Side-chain chemistry at a nanobody interface with a sulfur carrier protein

A surface that mixes charged and nonpolar groups asks two things of a binder: it must cover hydrocarbon closely, and it must compensate any polar group that it takes out of water. The site considered here, on the molybdopterin synthase sulfur carrier subunit of Ruficoccus amylovorans, poses this problem across short helical stretches and their neighbouring loops. All structures and changes in binding described below are model predictions, untested at the bench.

The target sequence is: MKQIKILYFGQLRQARGLAEETVNTPAETLAELFTLQSASHGLTLASRHLKMARNDEFCPPAEALCDGDTVAFLPPVCGG

The starting nanobody is: QVQLQESGGGLVQAGGSLRLSCAASERNPSINFMGWFRQGPGKEREFAAAIRLKSGSTYYADSVKGRFTISRDNDKNTVYLQMNSLKPDDTAVYYCAALSVDYNYDGDEVYFDVYWGQGTQVTVSS

Residues are numbered sequentially along each chain, without an antibody numbering scheme. Each mutant is compared with the parent sequence, meaning the best design up to that point.

The CDR2 substitution R52S gives a poorer predicted binder. In the parent, R52 forms salt bridges with target E28 and E32 and a hydrogen bond to the backbone of target P26. Serine has neither the charge nor the reach to take over, which may explain why the mutant cannot be placed reliably on the target.

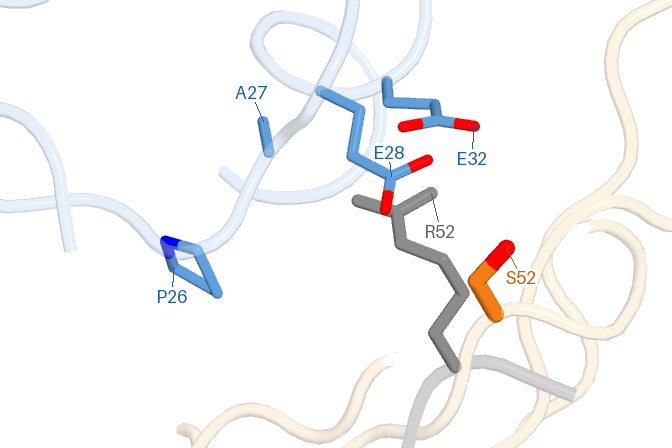
R52S near target P26, E28 and E32, with the old side chain in gray, the new one in orange and target residues in blue. Each close-up shows one of several predicted models, with close polar atoms joined by dashes; the text goes by what most predictions agree on, which may be fewer bonds.

With V114Y in CDR3, predicted binding is essentially unchanged. Valine rests against target A39, and tyrosine extends the contact to S38. Elsewhere, binder Y59 gains a hydrogen bond to target E28, while R52 loses its bond to the target backbone. Gains and losses may cancel, and the parent is kept.

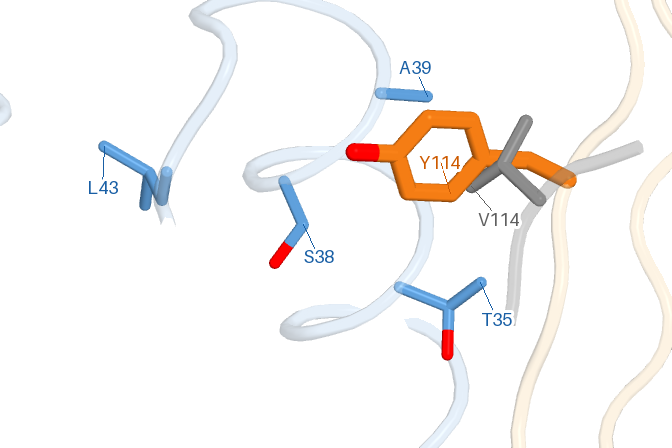
V114Y beside target T35, S38, A39 and L43.

Combining F33Y, R52G and F112Y yields a poorer predicted binder, with no dependable pose. Originally, F33 in CDR1 lies against target P26 and E32, and F112 in CDR3 against target A31, F34 and M52. The mutant adds a hydroxyl to each ring and removes the arginine's salt bridges, so the cause cannot be isolated.

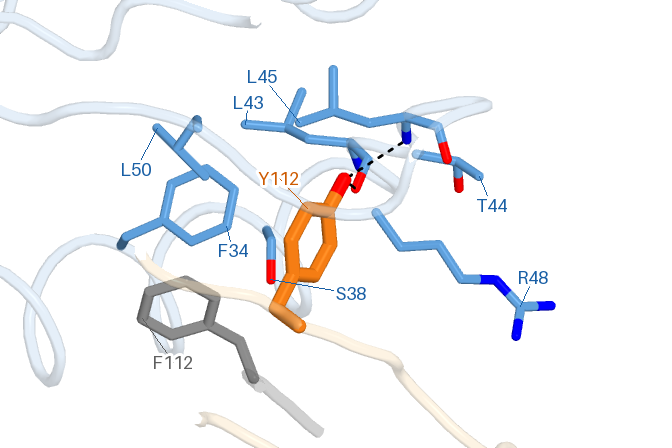
F112Y among target F34, S38, L45, R48 and L50.

F33L alone is about as good a predicted binder as the parent and is not adopted. Leucine makes no lasting contact in place of the ring's with target P26 and E32, although framework F47 of the binder now meets P26. An aromatic residue at binder position 33 appears dispensable.

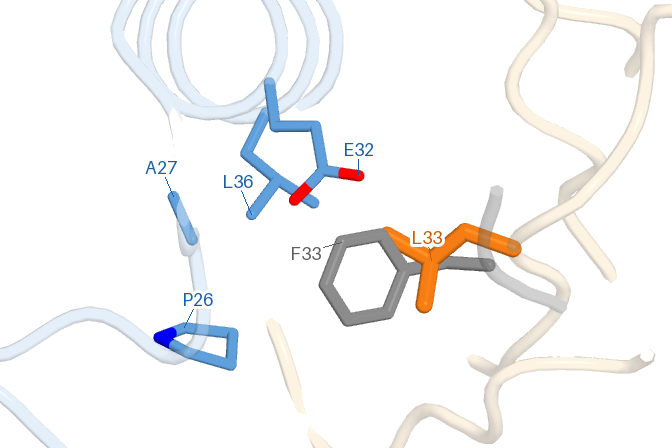
F33L near target P26, A27, E32 and L36.

The mutant carrying F33V, S100G and D113S is a poorer predicted binder. Besides shrinking the side chain that meets target P26 and E32, it alters CDR3 residues that only graze target T35. No reliable complex emerges. Glycine could loosen the loop, but the individual effects are unresolved.

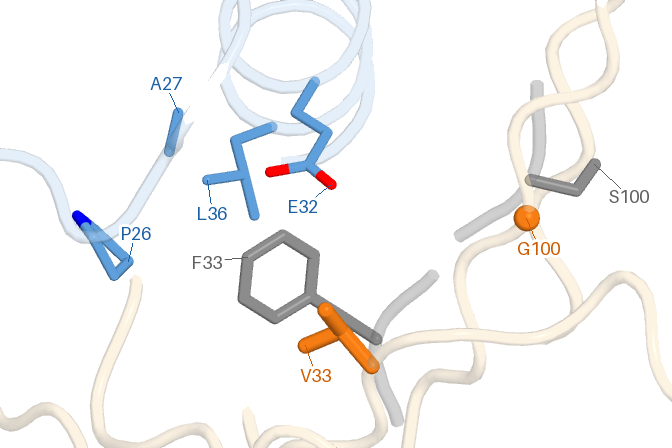
F33V and S100G, shown with target P26, A27, E32 and L36.

V110F in CDR3 produces a better predicted binder and becomes the parent sequence. Valine reaches only target P61, whereas phenylalanine also contacts A31, F34, L50 and M52, and binder F112 now meets target S38. The broad ring probably covers a hydrophobic patch that valine is too short to fill.

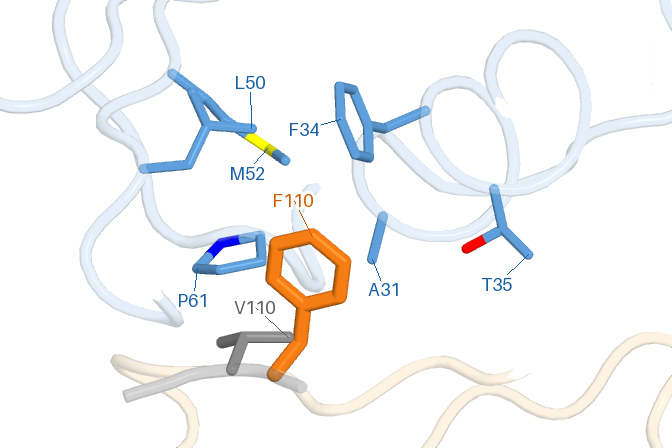
V110F among target A31, F34, L50, M52 and P61.

Next door, Y111D leaves predicted binding much as it was, and tyrosine stays. The ring lies against target R48, while aspartate merely brushes target S47 and forms no salt bridge with the arginine. The lost packing seems to matter little.

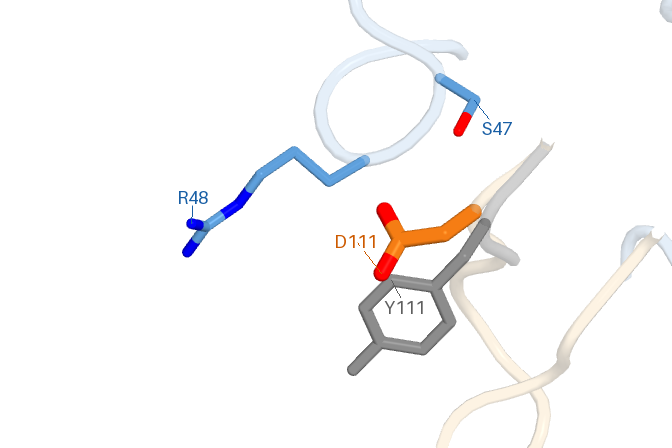
Y111D beside target S47 and R48.

R52G, Y59V and D108E together make a far poorer predicted binder. Valine preserves the contacts of Y59, in CDR2, with target M1 and P26, and glutamate, like D108 in CDR3, remains marginal near target P61. Glycine, however, gives up the salt bridges to target E28 and E32. That loss is the likeliest cause, though it is not tested separately here.

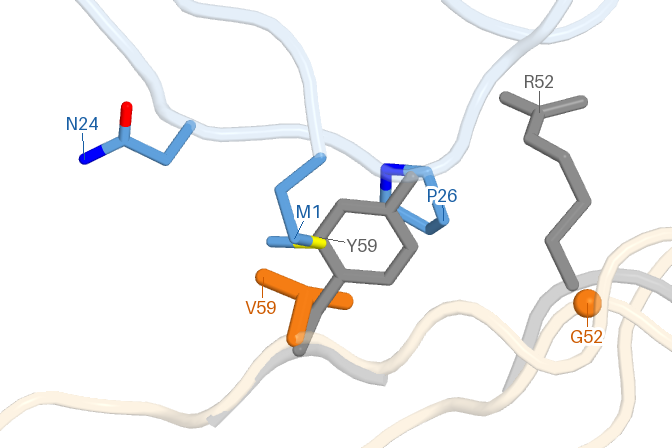
Y59V and R52G near target M1, N24 and P26, with the old binder superposed on the new pose.

The combination of F33Y, R52G and G107Y is also a far poorer predicted binder, and its position on the target is uncertain. It adds a hydroxyl to the ring that meets target P26, removes the arginine again, and puts a bulky residue where a CDR3 glycine skims target P60 and P61. Any of these could contribute.

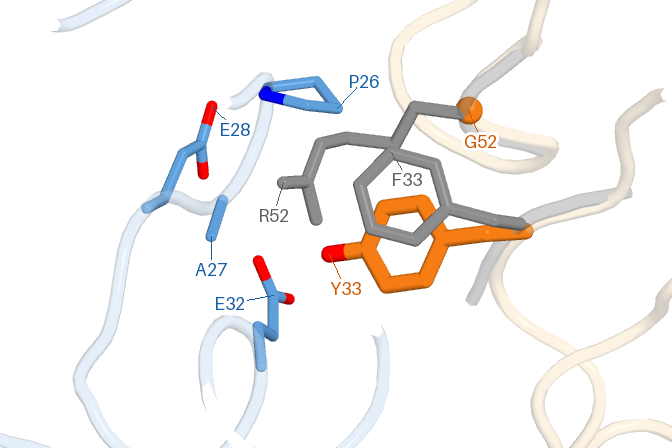
F33Y and R52G near target P26, E28 and E32, with the mutant superposed on the earlier design's pose.

R52M on its own is a poorer predicted binder. Methionine is long and flexible enough to keep the packing against target E28, but it cannot form salt bridges with E28 or E32. Together with the serine result, this suggests that length is insufficient and that the arginine's charged tip matters.

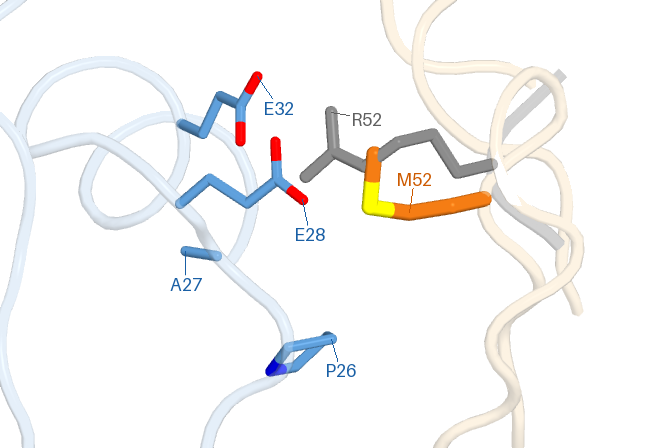
R52M near target P26, A27, E28 and E32.

Reversing a charge with D108R makes little difference to predicted binding, and the parent stands. Both side chains only graze target P61, which offers no charged partner. A hydrogen bond from binder E109 to target H49 disappears without evident cost.

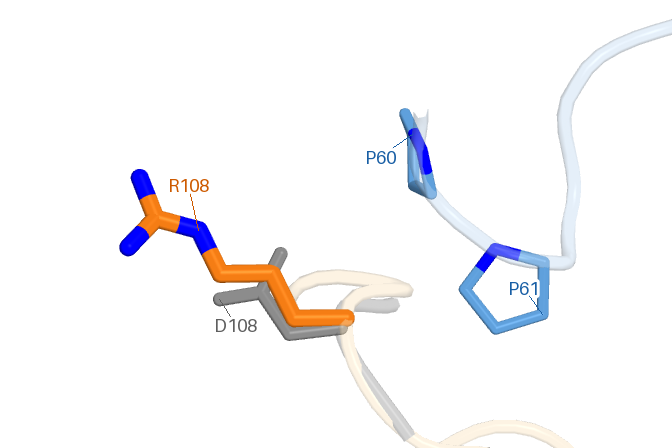
D108R beside target P60 and P61.

A better predicted binder results from F33L, G56D and L99I, and all are carried into the parent sequence. Leucine gives up the contact of F33 with target P26, position 56 in CDR2 has no stable contact before or after, and isoleucine in CDR3 meets target T35 and L36 as leucine did. The new interactions lie elsewhere: framework E44 forms a salt bridge with target R16 and a hydrogen bond with H41, and the binder's F110 backbone bonds to target S47. A small shift in how the nanobody sits could account for this, but no single substitution can be credited.

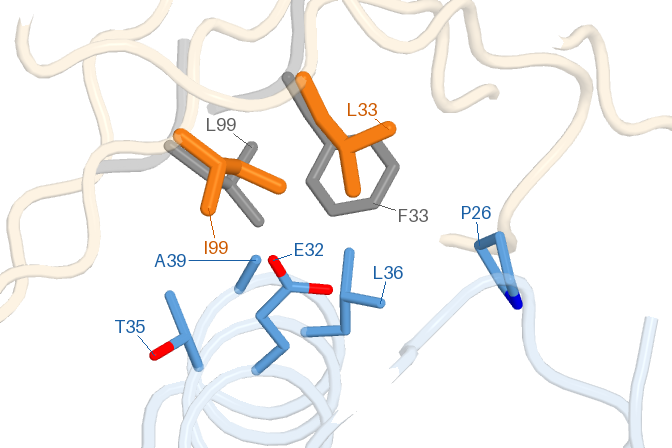
L99I and F33L near target P26, E32, T35, L36 and A39.

F110I gives a far poorer predicted binder. Phenylalanine spans target A31, F34, S47, L50, M52 and P61, whereas isoleucine retains only F34, and the backbone hydrogen bond to S47 is lost. Hydrophobicity alone seems insufficient, since neither isoleucine nor the original valine covers the patch as the ring does.

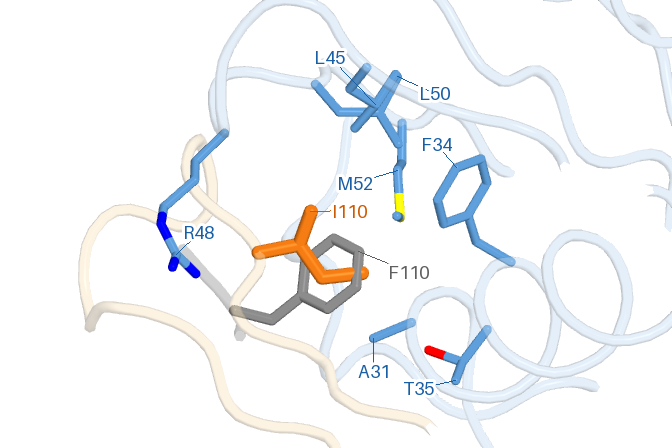
F110I among target A31, F34, L50 and M52.

With V114I the design becomes a better predicted binder, and this mutant is the new parent. One extra carbon extends the contact from target A39 to T35 and S38 along the helix. Tyrosine also reached S38, in an earlier parent, without a net gain, so a modest aliphatic extension may fit this surface better than a large ring.

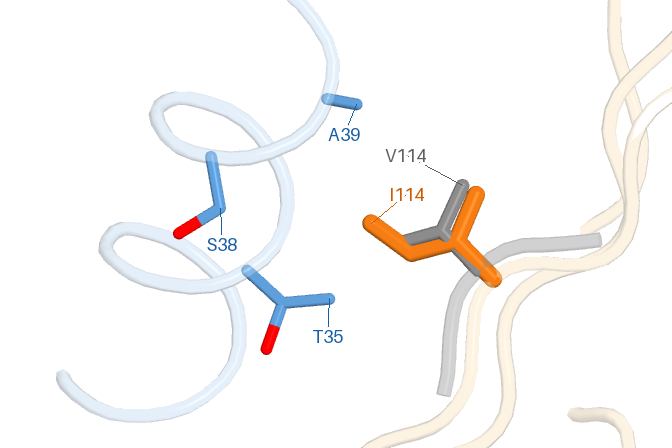
V114I against target T35, S38 and A39.

S100I is neither a better nor a poorer predicted binder, and serine is retained. Neither residue contacts the target consistently, so the added hydrocarbon presumably has no target surface to cover.

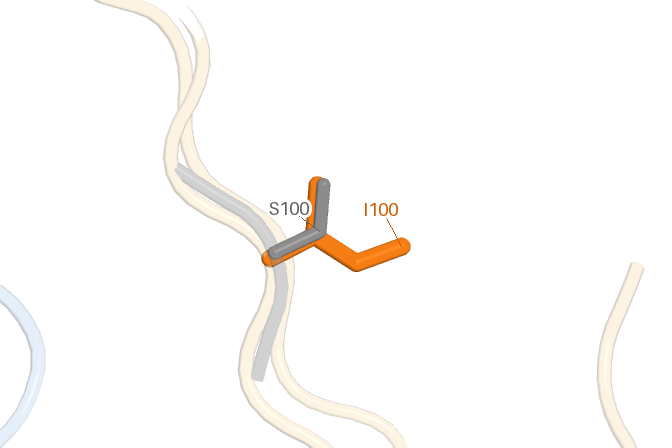
S100I, with no target residue close enough to be drawn.

F110Y yields a poorer predicted binder. Tyrosine still meets target A31, S47, M52 and P61, but loses the contact with F34 and the backbone hydrogen bond to S47. Its hydroxyl may be hard to accommodate in these largely nonpolar surroundings, displacing the ring.

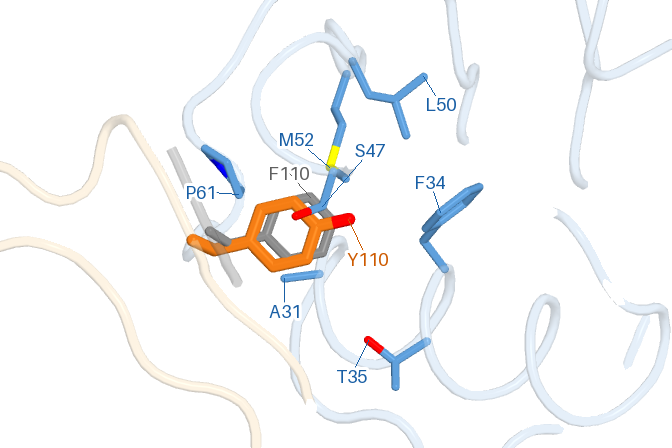
F110Y among target A31, F34, S47, M52 and P61.

Predicted binding holds level with D108S, which is not taken forward. Aspartate brushes target P61, and serine brushes P60 and P61. As with arginine, the result implies that charge counts for little at this peripheral position.

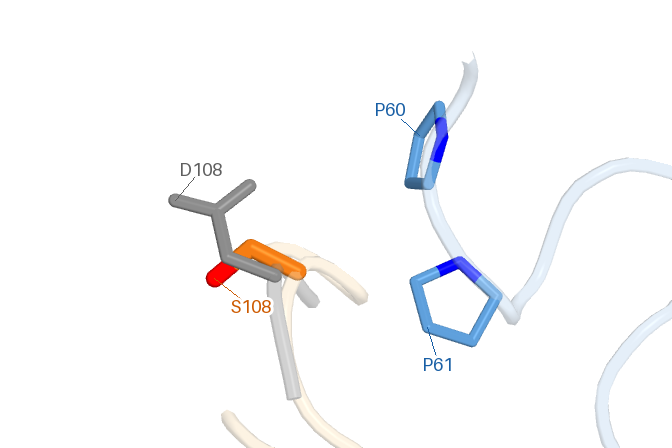
D108S beside target P60 and P61.

Y111D, repeated in the current parent, again gives a comparable predicted binder and is left out. Tyrosine now only skims target S47 and R48, and aspartate skims S47, so there is little contact to lose.

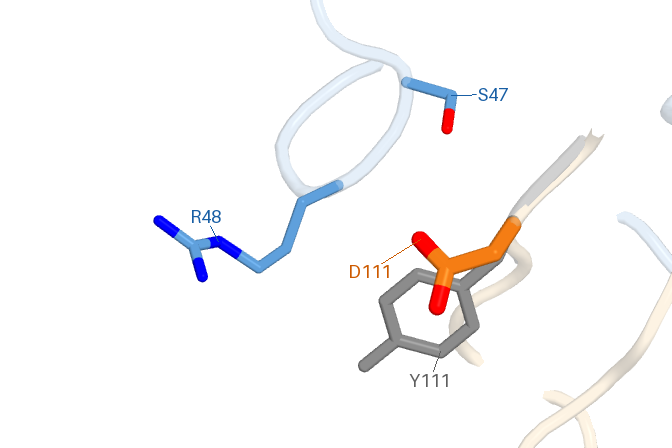
Y111D in the later parent, beside target S47 and R48.

The CDR3 substitution E109S has no appreciable effect on predicted binding, and the parent is unchanged. Both residues lie against target R48. Although glutamate and arginine carry opposite charges, they form no salt bridge in the parent, which may be why serine serves equally well.

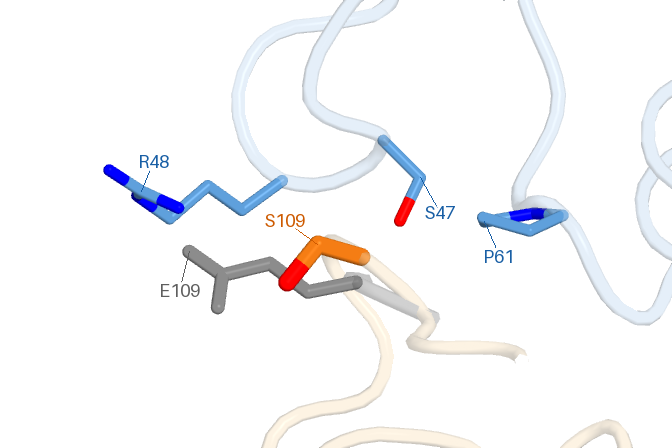
E109S near target S47, R48 and P61.

The best design overall carries F33L, G56D, L99I, V110F and V114I. It is a far better predicted binder than the starting nanobody, and its interface is modelled with confidence.

Its sequence is: QVQLQESGGGLVQAGGSLRLSCAASERNPSINLMGWFRQGPGKEREFAAAIRLKSDSTYYADSVKGRFTISRDNDKNTVYLQMNSLKPDDTAVYYCAAISVDYNYDGDEFYFDIYWGQGTQVTVSS

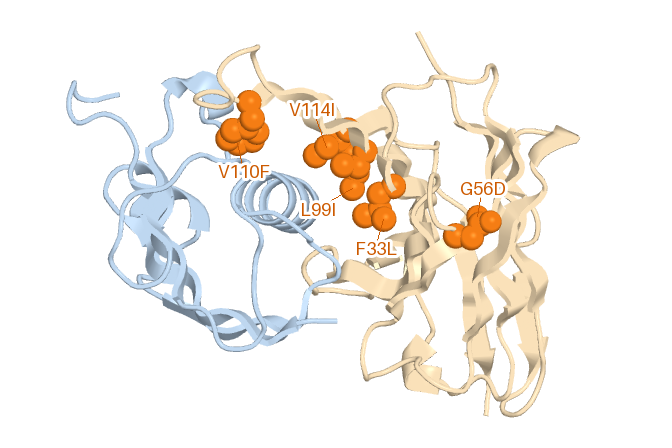
The final complex, with the target in pale blue, the binder in pale orange and side chains that differ from the start as orange spheres.

For this target, the predictions favor a binder that pairs a well-placed positive charge with closely fitted hydrophobic side chains. Binder position 52 calls for arginine, facing target E28 and E32. Position 110 calls for phenylalanine, covering target A31, F34, M52 and P61, and position 114 is best served by isoleucine against target T35, S38 and A39. In the final model these are supported by binder F47 and Y59 on target M1 and P26, I99 and F112 on the helix, and E44 at target R16 and H41, though their separate contributions are not established. Binder positions 100, 108, 109 and 111 tolerate the single substitutions tried but gain nothing from them. The changes to avoid are removing the charge at position 52 and replacing the ring at 110 with either a smaller branched side chain or a hydroxyl-bearing ring.